# Varying a nanobody against barrier-to-autointegration factor

The surface this nanobody covered was a patch of helices and short loops, with acidic side chains set among basic and uncharged ones. It belongs to barrier-to-autointegration factor from Littorina saxatilis. All structures and outcomes here came from computer prediction, and real binding may differ.

Target sequence: MSQSTSQSTTQKHTAFVGAPMTNQPVTAIPGIGKVLGNRLNENGYPDAPAVYGQYLKDGKDPVTFKADMKADCGANSKQQSDCHGAMKEWGDQHFH

Starting nanobody: EVQLVESGGGLVQPGGSLRLSCVGSGRDFSDYSVGWYRQAPGQEPEFLARILVLGSTFYADSVKGRFTISRDLAKSTVYLQMDYLKPEDTAVYYCNANDRRRGESAWGQGTQVTVSS

The predicted pose of the binder on its target:
């Protein structure tokens, strides 16, 4: 196991993936703070379910989804990875 | 779907400037966020700048301070002003328009920029 957790990233990630996504703001998503969240809101993503919808439209492909987050809010590579990881794990935990 | 045409590319000396235009047609351009990308031969496409539906902008670190994105919605046009050009800015430049509410993403055909003395 080469991955270690940062305290704030782990807490935000755990809270996000462990809860229903309904009514969650985009800023609840790991990697998405106020600046990126405002851009997402402006660019047709009112909430976290809208971001998950784009993940599904991208076929759950990490490369496509990360490129869309860069294009739609300017996410850097770490923010892209955090956001993608949250989408993937949320889906894995809540779909059965 | 919106159709996009880029123009304004050409040959320019290092340190010079160019302004690229991206003209949209077929739909109301005000509904789109518009971005600029570039691709040099043998390289992956690189994001440069985007202007969002309500006018917010953001830039890649590599061009921040040198490139400025702007728009004129009455002309259905988005511009990329490129200043202090360097040889490494040589690439084909593409515009992209996204309407995420409609699920639409469109690309232009590209315009060549060459920075050489």
């Amino acid at each position: 196991m080469s991955q270690s957790t940062s305290q704030s990233t782990t807490q935000k990630h755990t809270a996000f993936v462990g809860a229903p996504m309904t009514n969650q703001p985009v800023t609840a998503i790991p990697g998405i703070g106020k600046v990126l969240g405002n851009r997402l809101n402006e660019n047709g993503y009112p909430d976290a379910p809208a971001v998950y919808g784009q993940y599904l439209k991208d076929g759950k492909d990490p490369v496509t989804f990360k490129a869309d987050m860069k294009a739609d809010c300017g996410a850097n590579s770490k923010q892209q990875s955090d956001c993608h990881g949250a989408m993937k794990e949320w889906g894995d935990q809540h779909f059965h | 779907e919106v159709q996009l045409v880029e123009s304004g590319g050409g040959l320019v000396q290092p340190g010079g400037s160019l302004r690229l235009s991206c003209v949209g047609s077929g739909r109301d351009f005000s509904d789109y966020s518009v971005g600029w990308y570039r691709q040099a031969p043998g390289q992956e496409p690189e994001f440069l700048a985007r202007i969002l539906v309500l006018g917010s902008t953001f830039y890649a670190d590599s061009v921040k301070g040198r490139f400025t994105i702007s728009r004129d919605l009455a002309k259905s046009t988005v511009y990329l002003q490129m200043d202090y050009l360097k040889p490494e800015d040589t690439a084909v430049y593409y515009c992209n328009a996204n309407d995420r509410r409609r699920g639409e993403s469109a690309w232009g055909q590209g315009t060549q920029v060459t920075v050489s003395s």

Numbering runs sequentially along each chain, without an antibody scheme. The binder's CDR2 loop lay against target Arg39, Glu42, Asn43 and the stretch from Ala71 to Gly74, while CDR3 reached target Asp68 and Asp72. Each design added binder substitutions to the running best, initially this starting sequence.

## Arg50Tyr and Leu54Val

With the running best as the baseline, Arg50Tyr and Leu54Val sharply lowered predicted affinity. Binder Arg50 had hydrogen-bonded to the backbone of target Ala71, and Leu54 had rested against target Glu42. The variant had no reliable placement, perhaps because tyrosine could not reproduce arginine's bond.

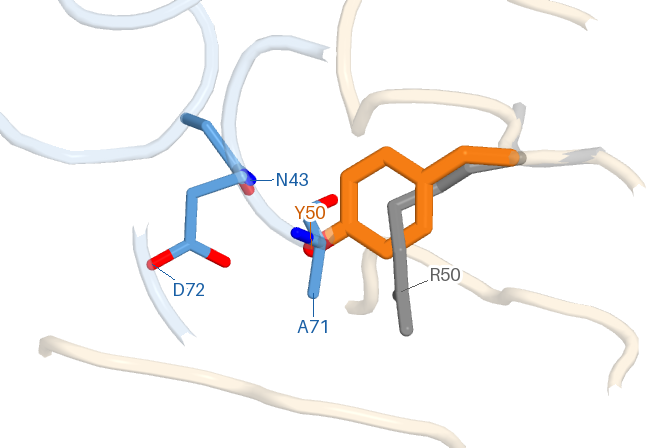
Arg50Tyr overlaid on the earlier pose near target Ala71, with the old side chain gray, the new one orange and target residues blue. The close-ups each come from a single predicted structure, whose polar contacts are dashed; a bond that most other predictions lack is treated as absent in the text.

## Leu52Lys and Arg101Ala

Introduced into this binder, Leu52Lys and Arg101Ala were a major setback for modelled binding. Leu52 had nestled against target Arg39, Glu42 and Asn43, and Arg101 against target Gly44. No dependable complex emerged; putting a charge in leucine's sheltered spot may have been costly.

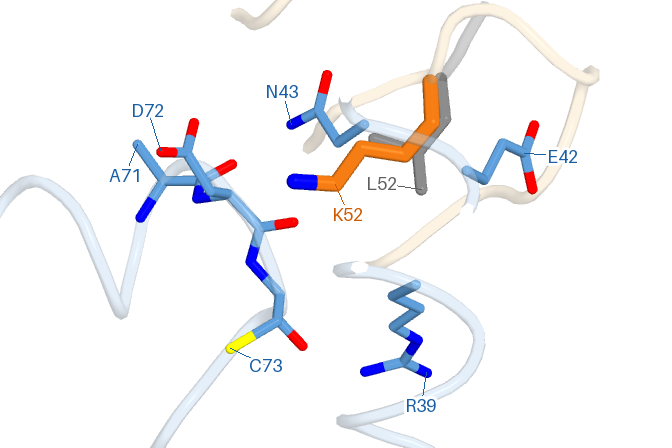
Leu52Lys overlaid on the earlier pose near target Arg39, Glu42 and Asn43.

## Gly55Arg and Ser56Arg

For Gly55Arg with Ser56Arg, the computed effect on binding was strongly unfavorable. Both original residues had hydrogen-bonded to target Glu42. Arginine can pair with glutamate, but two may have crowded this turn or repelled target Arg39, and the docking became uncertain.

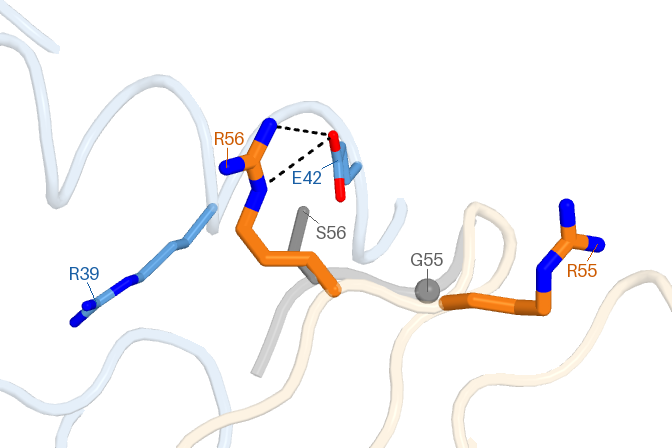
Gly55Arg and Ser56Arg near target Arg39 and Glu42.

## Leu52Arg and Phe58Leu

Leu52Arg and Phe58Leu, within the binding region, heavily disfavored predicted binding. Phe58 had spread its ring across target Arg39, Asp72, Cys73 and Gly74. Leucine offers less surface, and position 52 again carried a charge; either could explain why no convincing pose remained.

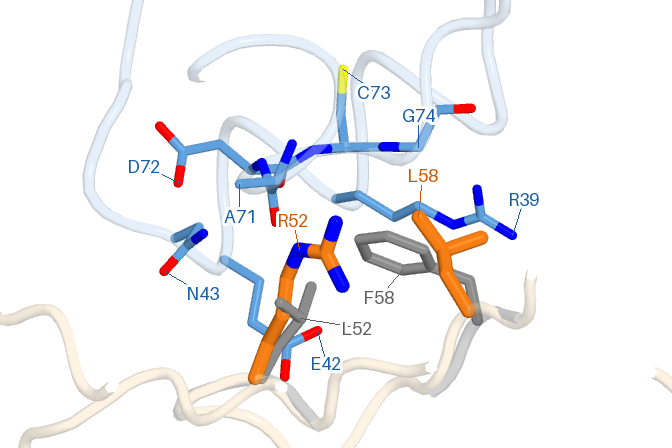
Leu52Arg and Phe58Leu overlaid on the earlier pose near target Arg39, Glu42 and Cys73.

## Gly55Leu and Ser56Thr

Here's my read on Gly55Leu with Ser56Thr: a gain in predicted affinity. Leu55 kept the backbone hydrogen bond to target Glu42, Thr56 kept only the side-chain one, and binder Phe47 newly touched target Ala71. Threonine retains serine's hydroxyl and may have steadied the loop, though the contacts gave no clear explanation. This became the running best.

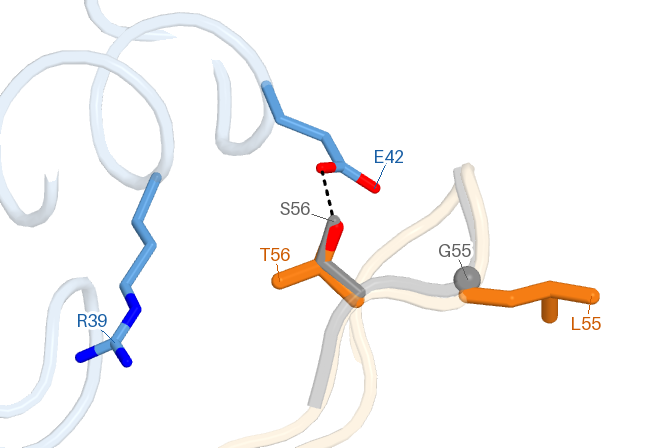
Gly55Leu and Ser56Thr near target Arg39 and Glu42.

## Arg50Gln and Gly103Trp

Against that new baseline, Arg50Gln and Gly103Trp greatly reduced expected affinity, leaving no trustworthy pose. Glutamine may have been too short for Arg50's bond to target Ala71. Alternatively, tryptophan may have been too bulky where Gly103 had only grazed target Lys57.

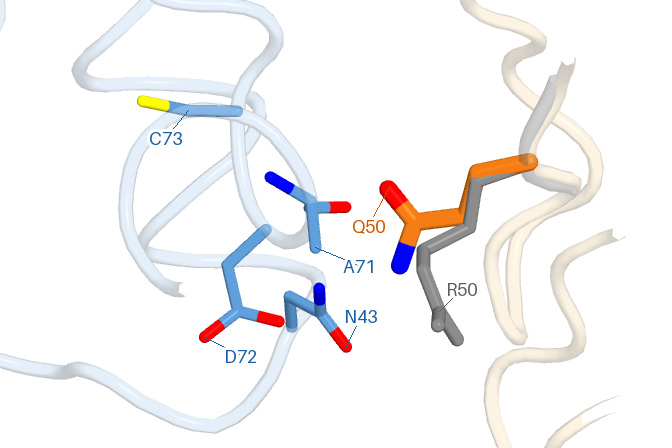
Arg50Gln overlaid on the earlier pose near target Ala71 and Asp72.

## Thr56His and Phe58Ile

Introduced together, Thr56His and Phe58Ile dealt modelled binding a large setback. They removed the hydroxyl that bonded to target Glu42 and the ring that covered target Ala71 through Gly74. Either loss might account for the binder's uncertain placement.

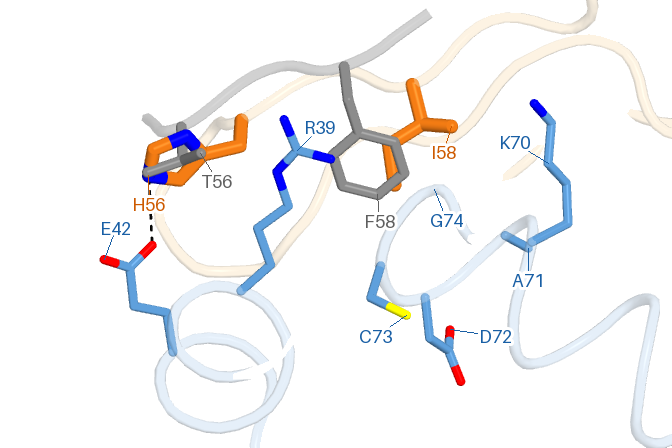
Thr56His and Phe58Ile near target Glu42, Ala71 and Gly74.

## Leu54His and Asn98Tyr

The predicted effect of Leu54His with Asn98Tyr was very unfavorable. Leu54 had leaned on target Glu42, while Asn98 had just brushed target Asp72. The new rings may have fitted poorly beside these acids, but without a credible pose that remained a guess.

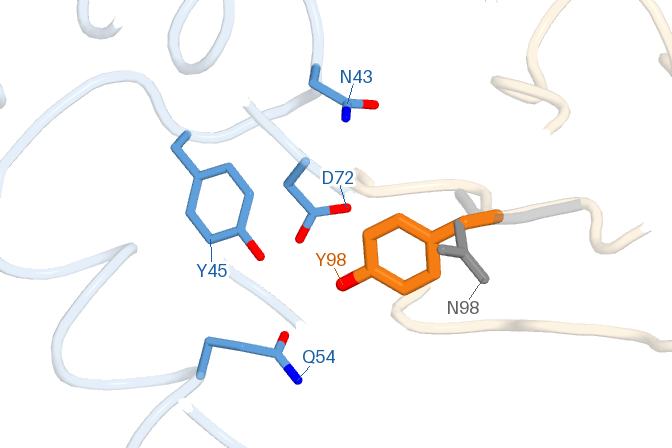
Asn98Tyr overlaid on the earlier pose near target Tyr45 and Asp72.

## Leu55Phe and Phe58Trp

At the interface, Leu55Phe and Phe58Trp disfavored computed binding. Trp58 covered the same target residues as phenylalanine, suggesting that another aromatic ring could fit. Phe55, however, lost the backbone hydrogen bond to target Glu42, a possible source of the decline.

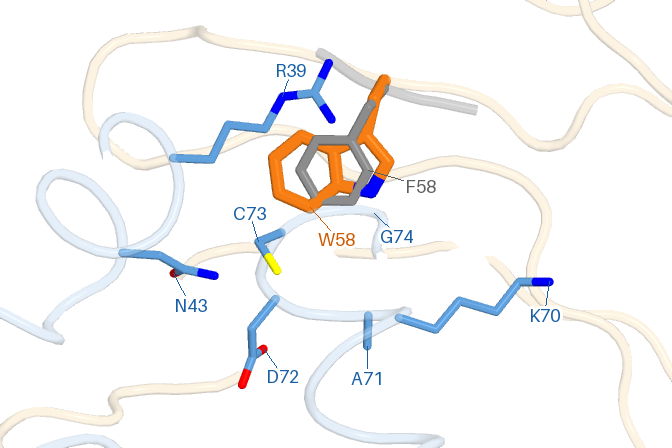
Phe58Trp near target Arg39, Ala71 and Gly74.

## Leu52Val and Thr56Asn

I read Leu52Val with Thr56Asn as a large loss in predicted affinity. The complex could no longer be placed reliably. Valine may have fallen short of target Arg39 and Asn43, and asparagine's amide may have replaced the hydroxyl poorly at target Glu42.

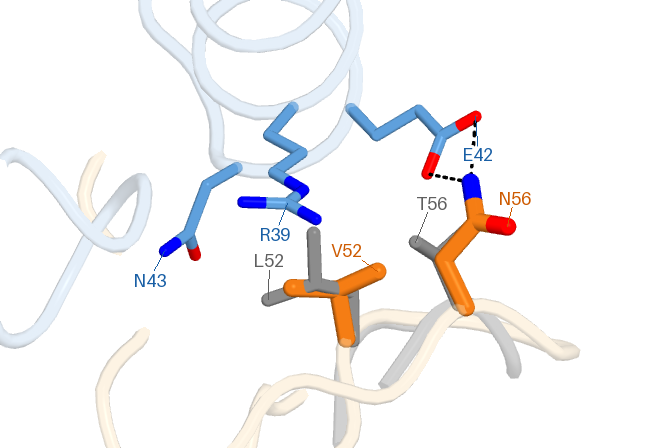
Leu52Val and Thr56Asn near target Arg39, Glu42 and Asn43.

## Val53Asn and Leu54Arg

Compared with the running best, Val53Asn and Leu54Arg kept predicted affinity near baseline. Position 53 still only skimmed target Glu42, while Arg54 preserved leucine's packing and backbone bond there, plausibly because that bond needs no particular side chain. Binder Arg100 lost contact with target Gln54. The pair was not carried forward.

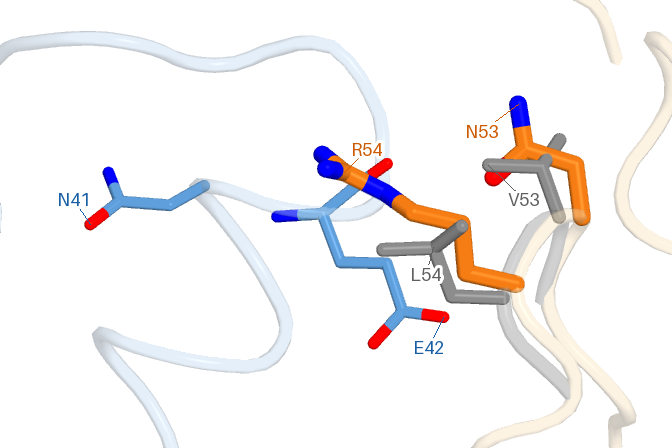
Val53Asn and Leu54Arg near target Asn41 and Glu42.

## Ser33Leu and Phe58Arg

In this binder, Ser33Leu and Phe58Arg set expected binding far back, with no settled pose. Leucine could not supply the side-chain hydrogen bond that CDR1's Ser33 had made to target Asn43. Arginine at 58 also risked repelling target Arg39.

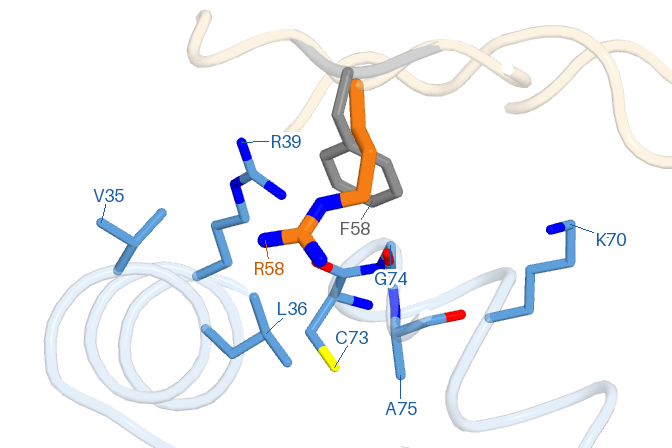
Phe58Arg overlaid on the earlier pose near target Arg39, Lys70 and Cys73.

## Leu52Glu and Arg101Tyr

Leu52Glu with Arg101Tyr had a strongly unfavorable modelled effect and gave no dependable complex. Glutamate put a negative charge beside target Glu42, while tyrosine replaced the arginine at target Gly44. Designs with either charge at 52 had now fared badly, hinting at a nonpolar preference.

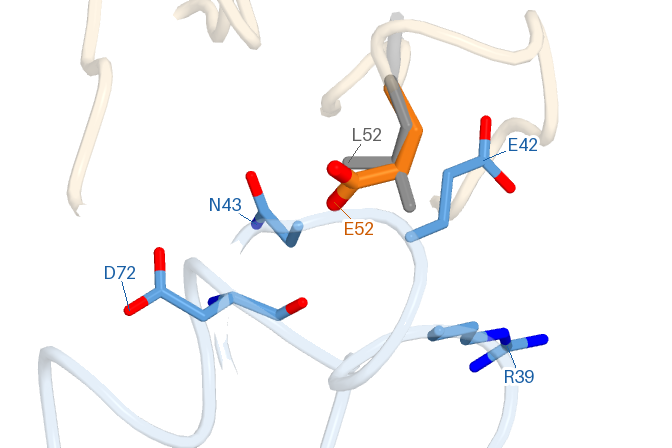
Leu52Glu overlaid on the earlier pose near target Arg39 and Glu42.

## Ser33Leu and Arg100Met

Within the binding loops, Ser33Leu and Arg100Met strongly disfavored predicted binding. Arg100 had formed salt bridges with target Asp68 and Asp72, which neutral methionine cannot do. Ser33's hydroxyl went too, so the unresolved docking could not be blamed on either alone.

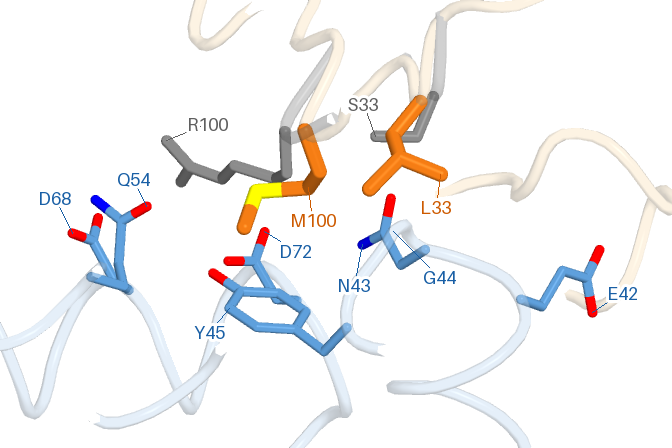
Ser33Leu and Arg100Met overlaid on the earlier pose near target Asn43, Asp68 and Asp72.

## Leu52Gln and Thr56Glu

My read on Leu52Gln with Thr56Glu: a steep loss in computed affinity. Glutamine made a packing position polar, and glutamate set an acid where threonine had bonded to target Glu42. Both plausibly contributed to the lack of a firm pose.

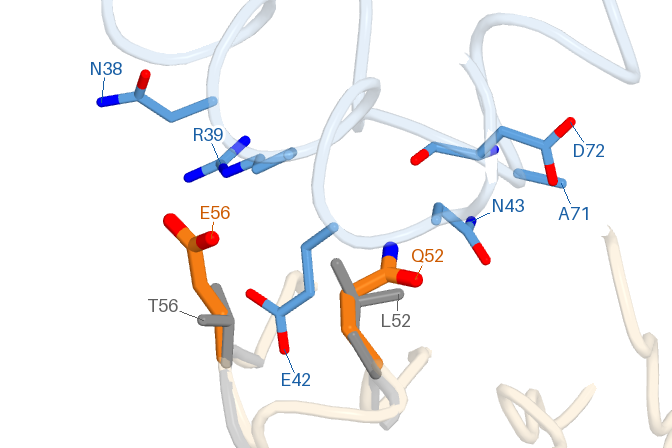
Leu52Gln and Thr56Glu overlaid on the earlier pose near target Arg39 and Glu42.

## Arg101Phe and Gly103Met

Relative to the running best, Arg101Phe and Gly103Met lowered predicted affinity. Neither new residue held a lasting target contact. Binder Tyr37 gained packing on target Ala71, and Arg102 a salt bridge with target Asp72. But Leu55 lost its bond to target Glu42 and Arg100 left target Tyr45 and Gln54, suggesting that the binder had shifted.

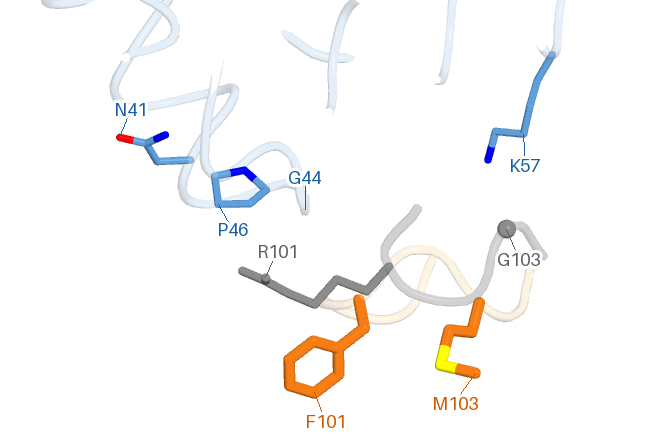
Arg101Phe and Gly103Met near target Gly44 and Lys57.

## Leu52Ile and Arg101Ser

Introduced as a pair, Leu52Ile and Arg101Ser were a setback for modelled binding. Ile52 no longer reached target Asn43, and Ser101 scarcely met target Gly44. Binder positions 54 and 55 lost their backbone bonds to target Glu42. Leucine's shape may therefore matter, although Arg101's removal complicated that inference.

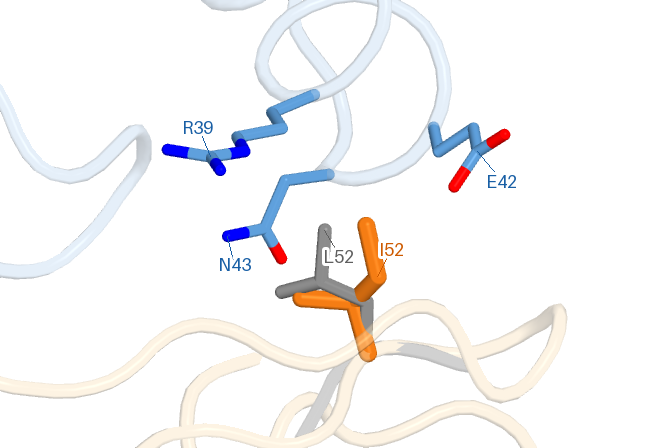
Leu52Ile near target Arg39, Glu42 and Asn43.

## Val53Thr and Asp99Asn

For Val53Thr with Asp99Asn, the predicted effect on binding was favorable. The contacts did not explain it: Thr53 remained marginal at target Glu42, and position 99 still had no stable target partner. Removing a negative charge might have suited the acidic patch. This design became the running best.

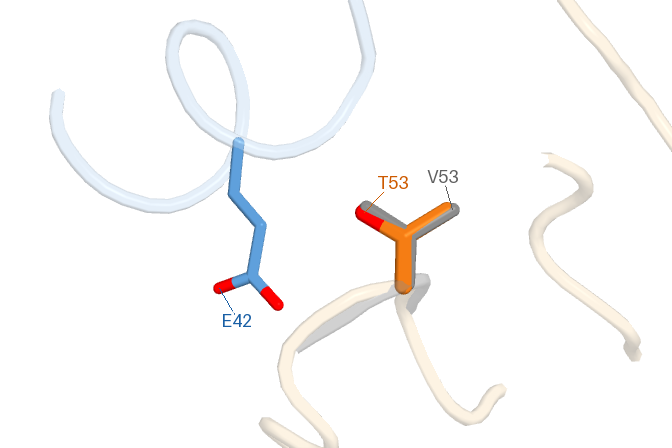
Val53Thr near target Glu42.

## Asn98Arg and Ser105Glu

Within CDR3, Asn98Arg and Ser105Glu favored computed binding. Where asparagine had hardly reached target Asp72, Arg98 formed salt bridges with both it and Asp68. Binder Arg100 added a hydrogen bond to target Tyr45. Glu105 made no lasting target contact, so arginine was the likelier contributor, though never tested alone. Both were kept.

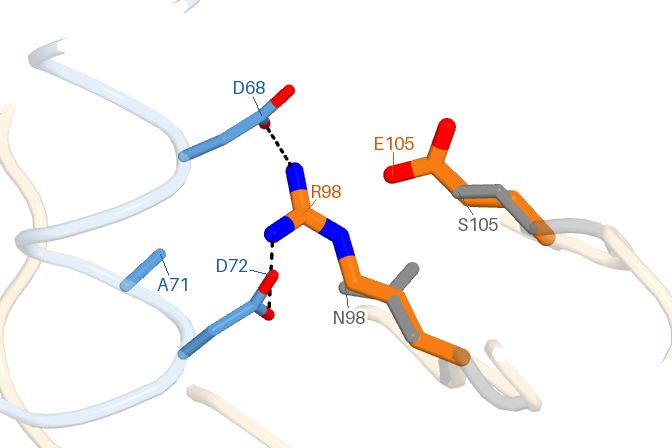
Asn98Arg and Ser105Glu with target Asp68, Ala71 and Asp72.

## What this target wants from a binder

The best design carried Val53Thr, Gly55Leu, Ser56Thr, Asn98Arg, Asp99Asn and Ser105Glu. Its interface was modelled with confidence, and its predicted binding was far better than the start's.

Final sequence: EVQLVESGGGLVQPGGSLRLSCVGSGRDFSDYSVGWYRQAPGQEPEFLARILTLLTTFYADSVKGRFTISRDLAKSTVYLQMDYLKPEDTAVYYCNARNRRRGEEAWGQGTQVTVSS

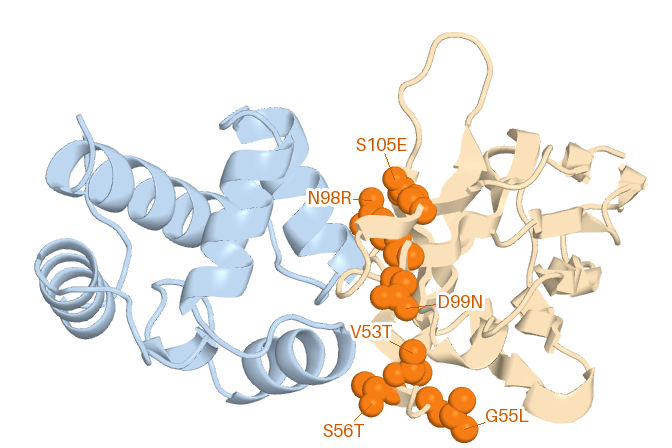
The final complex, with the target pale blue, the binder pale orange and side chains differing from the start as orange spheres.

Because substitutions came in pairs, preferences at single positions remain inferences. The predictions favored arginines at binder positions 98 and 100, facing target Asp68 and Asp72. Around target Glu42, they favored backbone hydrogen bonds from binder positions 54 and 55, plus a small hydroxyl side chain at 56. Leu52 and Phe58 supplied the central packing, and the best designs retained Ser33 for target Asn43, Arg50 for target Ala71 and Arg101 for target Gly44.

The predictions argued against charged, polar or beta-branched residues at binder position 52, nonaromatic ones at 58, anything larger than threonine at 56, and giving up the arginines that already touched the target.